The starting design was a nanobody (VHH) modelled against the antitoxin HicB from Microcystis, or possibly one domain of it.

Starting design: QVQLVESGGGLVQAGGSLRLSCAASGFTADYYLMAWYRQAPGKQRELVAAIITGGETQYADFVKGRFTISRGNAKNTVYLQMNSLSVEDTAVYYCATILIGDGDLEGRYWGQGTQVTVSS

Target sequence: MSTSNKTKLESLEFYLGLKYPITIYPDDDEGYVSEIKDLPGCFTQGETIEETLANIDDARKLWLETAYEYGDHIPLPSTNIMGEVESF

In silico complex, binder last:
């Protein structure tokens, strides 16, 4: 890592640490599909829930790393849902 | 290595149809996603449609049933059938693949893009 002063936009590490909701559901008769709705196109599959969770975590990291590298917009986790839930 | 070749873009009248094709090669992953994205001038790149190896699909809300992503019979080929096109669909359309669990090839890869222009 260089000693240069980093511009304080959000780092890749910042995005990798965000908690994106994961949705998992059964696939046609066997296996599972999972997705991160906040990250368009971030979805995968597996034969067990455990495999599917590992795959979606890998897909999440890859999605974020690639989007960061290419300068694509990275959505934040759905705080709109949190706003509604935490309307106290 | 990983290569994505798009075709099928062009000029079309509003209300018309186009079929985009994308052939991907250079990998053997068991699990991968193929997707179409688009980017209009001055706008962010956005997902249009995606399909995973098992056949599950996702569509952006703006698609509203007008576009269909499908796999070809041949290896690693996907199509985007675009119907009822409007001027707002004018953009460069990019094919992408996302490889998971493929070691050194794990990553997201983009094609060069193909221009779709819808005239009124």
């Amino acid at each position: 890592m260089s000693t240069s002063n980093k511009t304080k936009l959000e780092s890749l590490e910042f995005y990798l640490g965000l908690k994106y909701p994961i949705t998992i559901y059964p696939d046609d008769d066997e296996g599972y599909v999972s997705e991160i709705k906040d990250l368009p196109g971030c979805f995968t599959q597996g034969e067990t829930i455990e495999e599917t969770l590992a795959n979606i975590d890998d897909a999440r990291k890859l999605w974020l790393e690639t989007a960061y590298e290419y300068g694509d917009h990275i959505p934040l986790p759905s705080t709109n849902i949190m706003g509604e839930v935490e309307s106290f | 290595q990983v290569q994505l070749v798009e075709s099928g873009g062009g000029l079309v009248q509003a209300g018309g149809s186009l079929r985009l094709s994308c052939a991907a090669s250079g990998f053997t992953a068991d699990y991968y996603l193929m997707a179409w994205y688009r980017q209009a001038p001055g706008k962010q790149r956005e997902l249009v449609a995606a399909i995973i190896t098992g056949g599950e699909t996702q569509y952006a809300d703006f698609v509203k049933g007008r576009f269909t992503i499908s796999r070809g019979n041949a290896k690693n080929t996907v199509y985007l059938q675009m119907n009822s096109l409007s001027v707002e669909d004018t953009a460069v359309y990019y094919c992408a693949t996302i490889l998971i669990g493929d070691g050194d090839l794990e990553g997201r890869y983009w094609g060069q893009g193909t221009q779709v222009t819808v005239s009124s």

Residues are numbered sequentially along each chain, not by an antibody scheme. All structures were computed, and every binding outcome is a prediction drawn from a modelled interface, not a measurement.

The binder's CDR1 and CDR2 lay over the target's strands: Leu33, Ala50, Ile52, Glu56 and Gln58 surrounded target Phe43, while Tyr31 and Gly54 met target Gln45. In CDR3, Ile100, Glu106 and Arg108 rested on the target's helical Ala59, Leu62 and Thr66. Framework residues Gln44, Leu47 and Trp110 reached target His73, Pro40 and Tyr70, respectively. Each variant was made from, and compared with, the best design so far, called the incumbent.

## Variant 1: T57Y/G107N

Binder Thr57 in CDR2 grazed target Phe43, and Gly107 in CDR3 grazed target Leu62. With tyrosine and asparagine in their places, predicted binding was reduced. The variant could not be placed reliably on the target. Added bulk may have been the trouble, but the effects of the two swaps could not be separated.

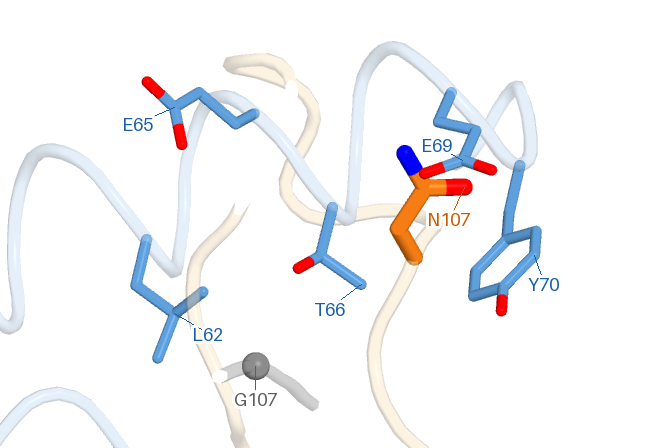
G107N laid onto the incumbent's pose near target Leu62, Glu65 and Thr66, with the old residue gray, the new one orange and target residues blue. Dashes in these pictures mark polar contacts in a single prediction; the text goes by what most predictions agree on, which may be fewer bonds.

## Variant 2: E56I

Isoleucine replaced binder Glu56, which lay against target Val33 and Phe43. Predicted binding was reduced, and no dependable pose emerged. Although both neighbours are hydrophobic, the position may be partly exposed and better served by a side chain with a polar tip.

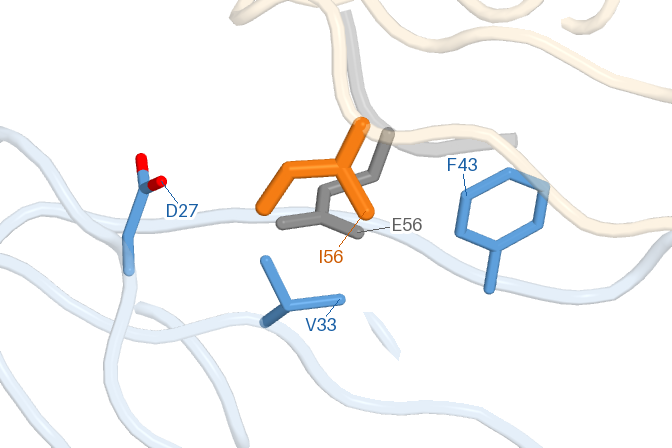
E56I beside target Asp27, Val33 and Phe43.

## Variant 3: G107R

This swap put arginine at binder Gly107, at the fringe of target Leu62. It reduced predicted binding and left the pose uncertain. The loop may need glycine's backbone freedom, or may lack room for a long side chain.

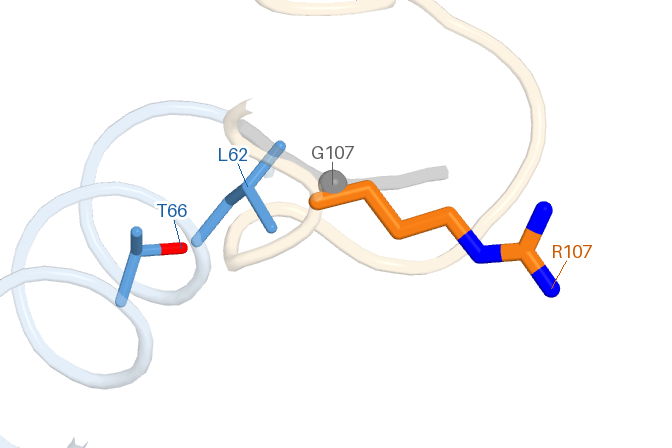
G107R laid onto the incumbent's pose, with target Leu62 and Thr66.

## Variant 4: Q58E

Binder Gln58, which hydrogen-bonded to target Glu35 and leaned on target Phe43, became glutamate. Predicted binding was reduced, with no trustworthy placement. Glutamate has nearly the same shape but lacks the amide's donor hydrogens, so it probably turned a hydrogen bond into repulsion between two acids.

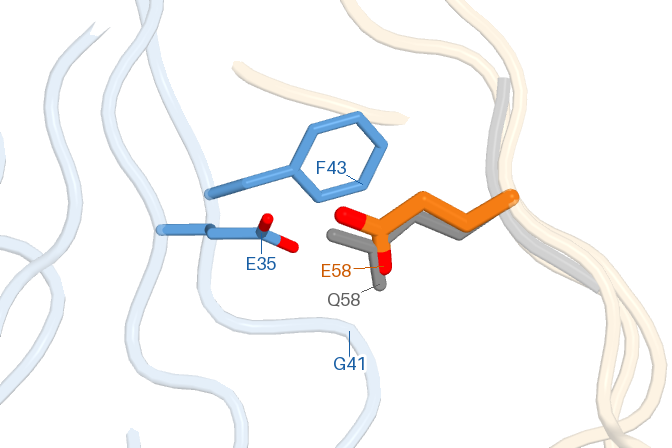
Q58E laid onto the incumbent's pose, with target Glu35, Gly41 and Phe43.

## Variant 5: E56P

Proline took the place of binder Glu56 next to target Val33 and Phe43. The result was reduced predicted binding and an unresolved pose. Proline removes the polar side chain and restricts the backbone, and either change could have unsettled CDR2.

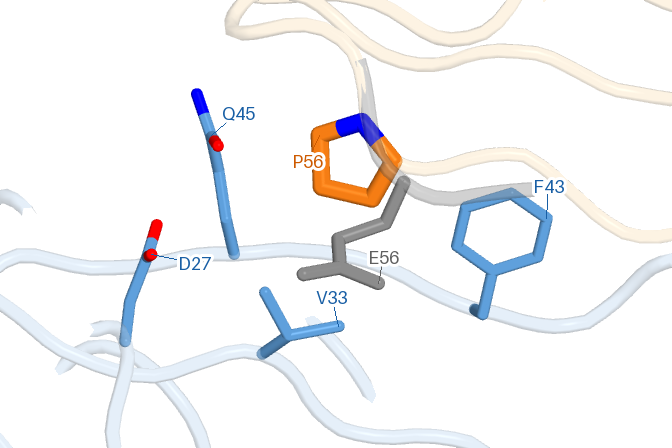
E56P with target Asp27, Val33, Phe43 and Gln45.

## Variant 6: I52M

Binder Ile52, swapped here for methionine, covered target Val33, Phe43, Thr44 and Gln45. Predicted binding was reduced, and the model offered no firm arrangement. A compact, branched side chain probably fits this strand surface better than a longer, flexible one.

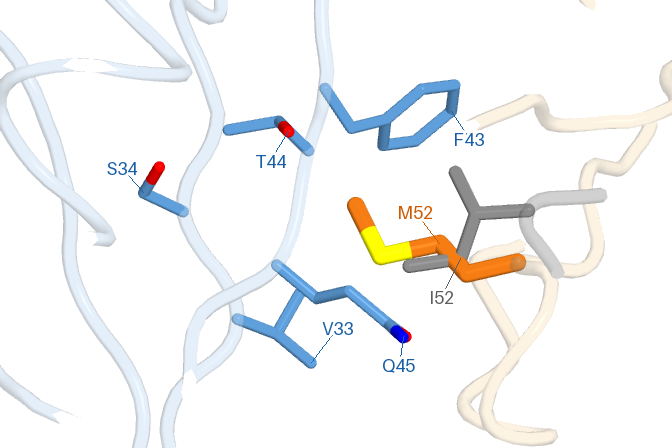
I52M among target Val33, Phe43, Thr44 and Gln45.

## Variant 7: G54A

Alanine replaced binder Gly54, whose backbone hydrogen-bonded to target Gln45. Predicted binding was improved, and this variant became the incumbent. Ala54 kept the bond, and the backbone of binder Thr53 formed another to the same glutamine. Being less flexible than glycine, alanine may have steadied the CDR2 turn in a shape suited to these bonds.

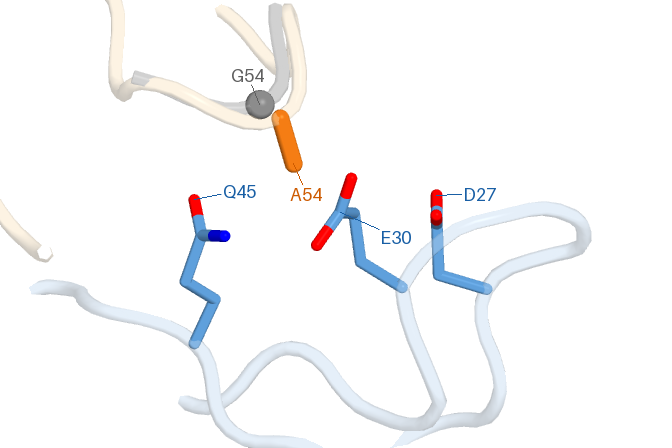
G54A near target Asp27, Glu30 and Gln45.

## Variant 8: I52L/G107E

Leucine replaced binder Ile52, which now sat on target Val33, Phe43 and Thr44, and glutamate replaced binder Gly107 near target Leu62. Predicted binding was sharply reduced, with no reliable pose. Both positions had already proved sensitive to single swaps, so either the shifted branch point or the loss of glycine could have been responsible.

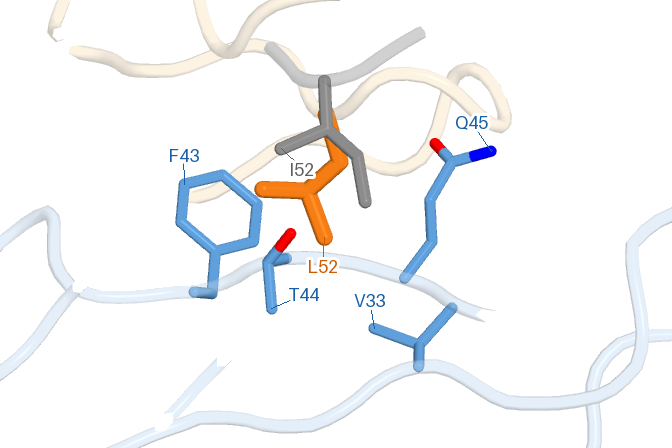
I52L laid onto the incumbent's pose, with target Val33, Phe43, Thr44 and Gln45.

## Variant 9: L33I

Binder Leu33 in CDR1 rested on target Phe43. Swapping it for isoleucine improved predicted binding, and the swap was carried forward with G54A. Ile33 stayed on the ring, while binder Trp110 gained packing and a hydrogen bond with target Tyr70. Branching closer to the backbone may have subtly reseated the binder, to the benefit of that distant contact.

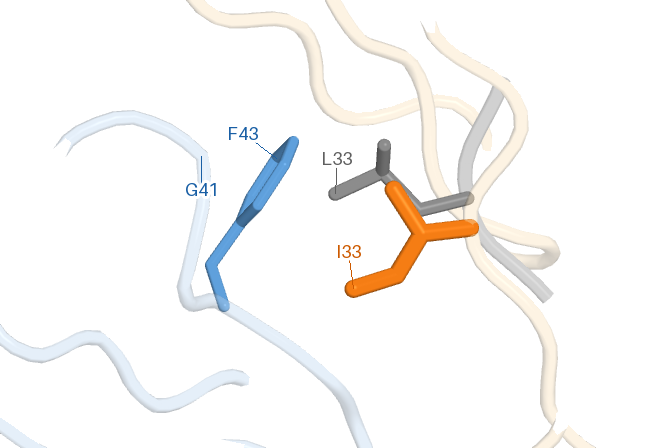
L33I beside target Gly41 and Phe43.

## Variant 10: I51F/I52Y

Aromatic residues replaced binder Ile51, which only brushed target Phe43, and binder Ile52, which contacted target Val33, Phe43 and Thr44. Predicted binding was greatly reduced, and the complex could not be modelled with confidence. The rings may have crowded the interface or distorted CDR2, though neither was tested alone.

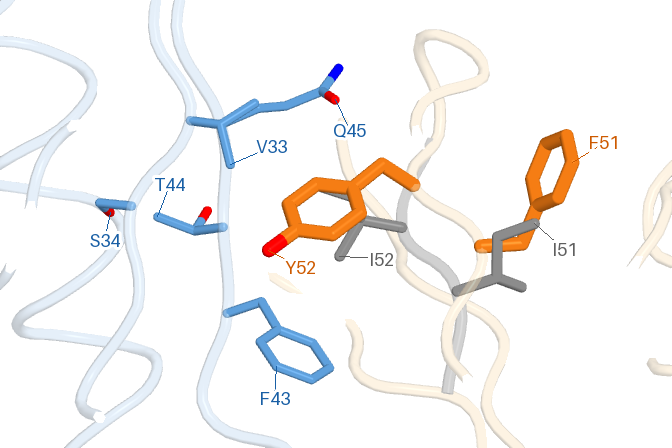
I51F/I52Y with target Val33, Phe43, Thr44 and Gln45.

## Variant 11: T57F

Binder Thr57, in marginal contact with target Phe43, became phenylalanine. Predicted binding was strongly reduced, and no settled pose was found. Together with the tyrosine tried in variant 1, this suggested that a large ring is poorly accommodated here, perhaps because threonine supports the local backbone shape.

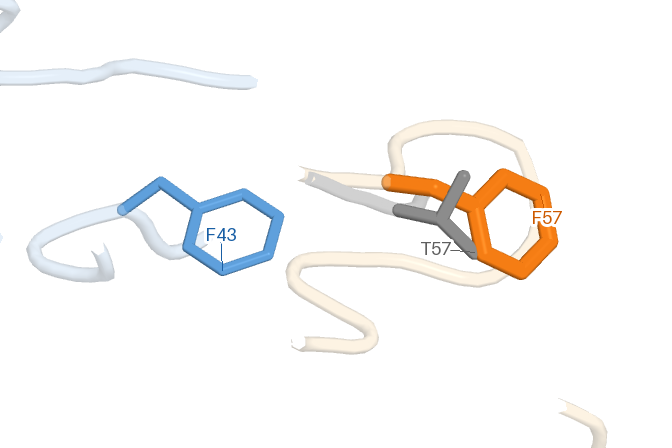
T57F laid onto the incumbent's pose near target Phe43.

## Variant 12: R108L

Leucine replaced binder Arg108, which lay along target Thr66. This reduced predicted binding. Leu108 still touched the threonine, so the contacts did not explain the loss, although a polar end may be preferred at this site.

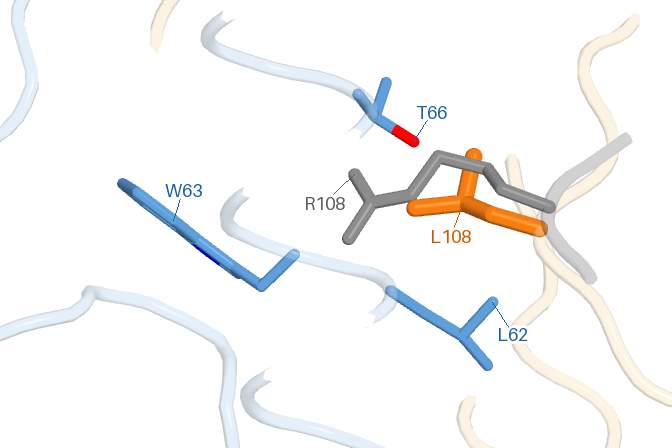
R108L with target Leu62, Trp63 and Thr66.

## Variant 13: D30K/I98M

Binder Asp30 in CDR1, which had no consistent target partner, became lysine, and Ile98 in CDR3, which just reached target Leu62, became methionine. Predicted binding was improved, and both swaps joined the incumbent. Lys30 formed a salt bridge with target Glu47, and Met98 nestled against target Ala59, Leu62 and Trp63. Complementary charge and a longer reach into the helix's hydrophobic face were both plausible causes, and neither was isolated.

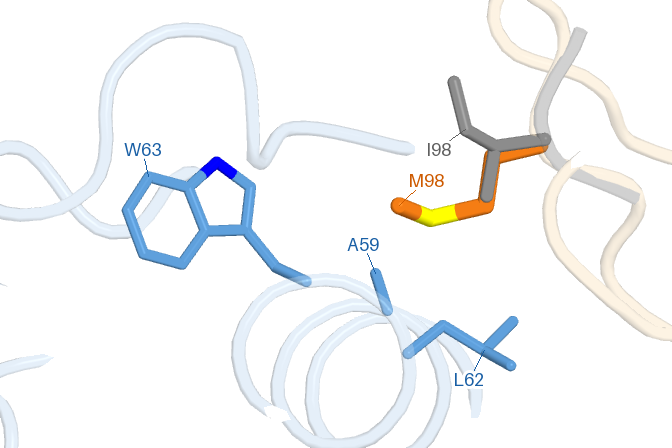
I98M against target Ala59, Leu62 and Trp63.

## Variant 14: Y31K

Binder Tyr31 spread across target Gln45, Gly46, Glu51 and Asn55, and hydrogen-bonded to that glutamate. With lysine there, predicted binding was sharply reduced. Lys31 made a salt bridge with target Glu51, but the ring's packing disappeared, as did the bridge from binder Lys30 to target Glu47. A charge pair apparently could not substitute for the broad aromatic surface.

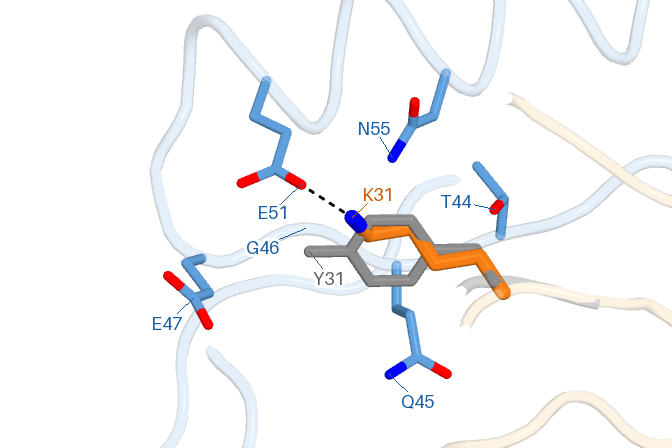
Y31K among target Gln45, Gly46, Glu47, Glu51 and Asn55.

## Variant 15: E56F/T57M

Phenylalanine replaced binder Glu56, which touched target Val33 and sat near the like-charged target Asp27, while methionine replaced binder Thr57 at the edge of target Phe43. The pair reduced predicted binding. Phe56 contacted target Tyr25 and Val33, and Met57 found no lasting partner. Binder Arg108 gained target Trp63 as binder Met98 lost it, binder Ile52 left target Thr44, and binder Gln44 lost its hydrogen bond to the backbone of target Gly71. These scattered losses may have outweighed any relief of repulsion.

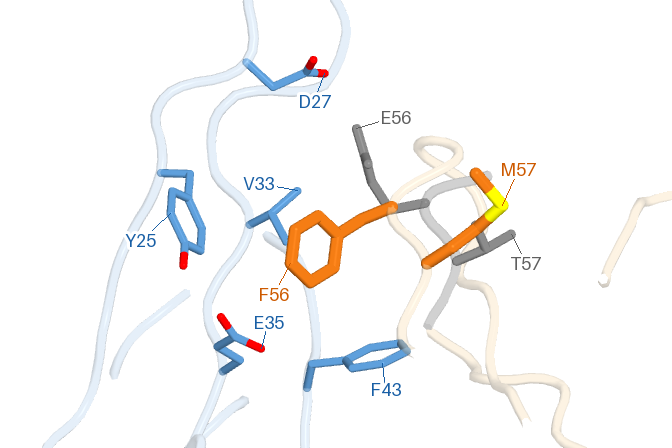
E56F/T57M with target Tyr25, Asp27, Val33 and Phe43.

## Variant 16: Q58I

Binder Gln58 now hydrogen-bonded to target Glu35 and the backbone of target Gly41, besides resting on target Phe43. Isoleucine in its place greatly reduced predicted binding. Ile58 kept only the ring contact. Binder Gln44 also lost its bond to target Gly71, while binder Arg108 picked up target Trp63. Taken with Q58E, this pointed to the amide's hydrogen bonding as the feature that mattered.

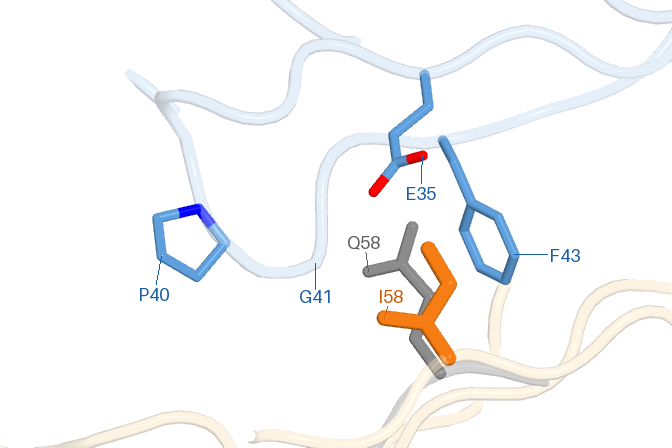
Q58I beside target Glu35, Pro40, Gly41 and Phe43.

## Variant 17: R108Q

Glutamine replaced binder Arg108 on target Thr66. Predicted binding was improved, and the swap was kept. Gln108 touched the same threonine, so the contacts gave no explanation. Given the result with leucine, a neutral but polar side chain may suit this position.

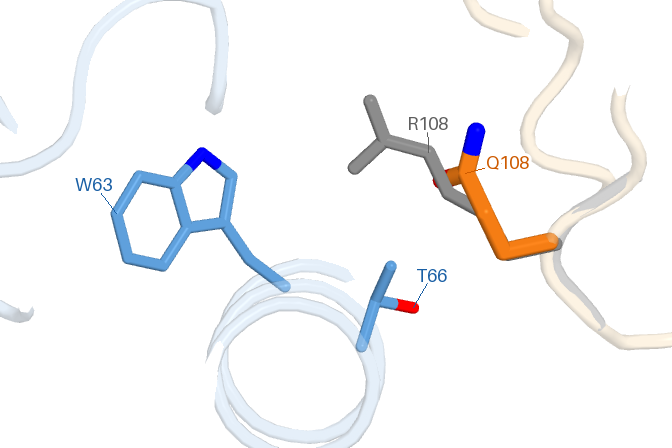
R108Q near target Trp63 and Thr66.

## Variant 18: I33T

Binder Ile33, on target Phe43, became the smaller, polar threonine. Predicted binding was strongly reduced. Thr33 kept the ring contact and hydrogen-bonded to target Gln45, but the binder shifted: its Ala35 met target Phe43, and its Tyr37 touched target Pro40 and bonded to the backbone of target Gly41. Meanwhile binder Lys30 lost its salt bridge, and binder Tyr31 came away from target Gln45 and Gly46. Hydrophobic bulk at position 33 probably helps hold CDR1 in register.

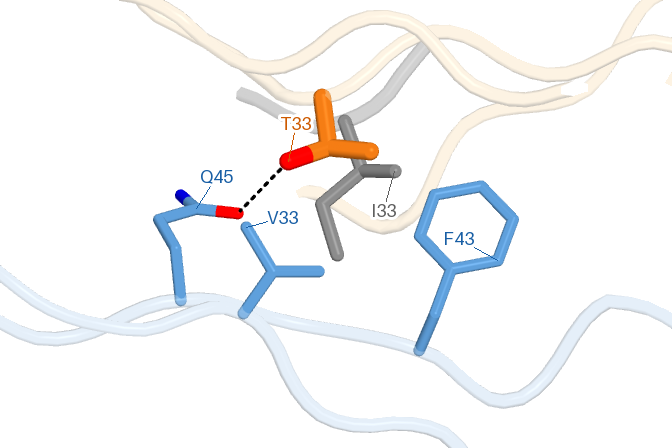
I33T with target Val33, Phe43 and Gln45, the old binder laid onto the new pose.

## Variant 19: I100Y

Tyrosine replaced binder Ile100, which by now rested on target Asn55. Predicted binding was greatly reduced, and no credible pose remained. The ring may have been too large for the space between CDR3 and the helix.

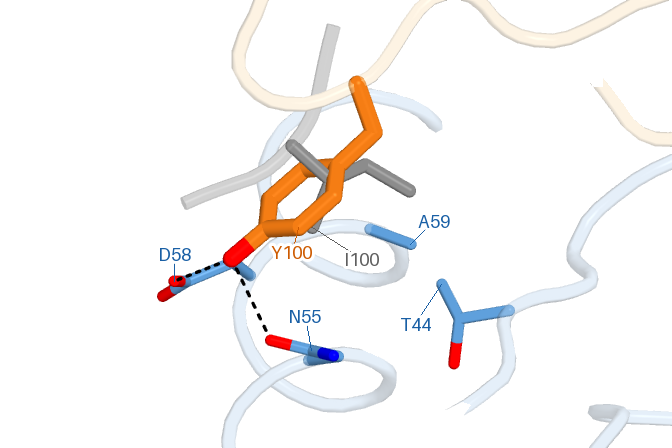
I100Y with target Thr44, Asn55, Asp58 and Ala59.

## The final design and what the target favors

The best design was variant 17, carrying D30K/L33I/G54A/I98M/R108Q. Its predicted binding was greatly improved over the start, and its interface was modelled with confidence.

Final design: QVQLVESGGGLVQAGGSLRLSCAASGFTAKYYIMAWYRQAPGKQRELVAAIITAGETQYADFVKGRFTISRGNAKNTVYLQMNSLSVEDTAVYYCATMLIGDGDLEGQYWGQGTQVTVSS

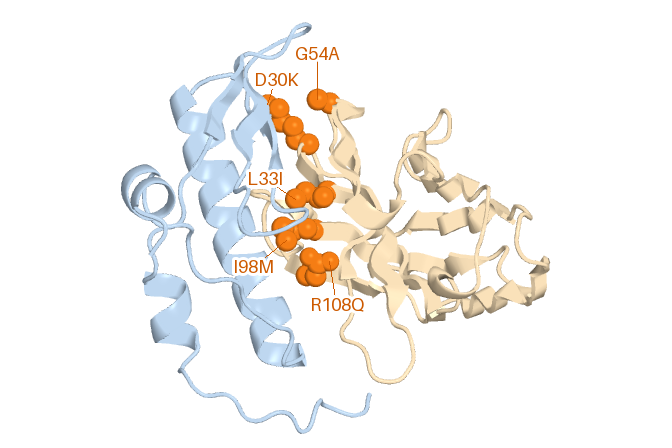
The final complex, with the target pale blue, the binder pale orange and the side chains that differ from the start as orange spheres.

On the target's strands, the predictions favored compact hydrophobic side chains around Phe43, notably binder Ile33 and Ile52, bordered by well-placed polar groups. Binder Gln58 supplied an amide for target Glu35 and Gly41, and with alanine at binder position 54 the CDR2 backbone bonded more extensively to target Gln45. Binder Tyr31 provided a broad ring and a hydrogen bond to target Glu51.

Along the helical surface, the favored binder residues were Ile100 by target Asn55 and a neutral, polar Gln108 by target Thr66. Binder Met98 on the hydrophobic patch at target Ala59, Leu62 and Trp63, and binder Lys30 opposite target Glu47, were favored as a pair. Framework Gln44, Arg45 and Trp110 held the target's stretch from Tyr70 to His73 but were never varied.

The predictions argued against aromatic rings at binder positions 57 and 100, an acid or a hydrophobe at 58, nonpolar replacements at 56 and 108, lysine at 31 and threonine at 33. Every variant that replaced binder Ile52 or Gly107 also had reduced predicted binding. A new salt bridge or hydrogen bond was not favored when it came at the cost of established packing.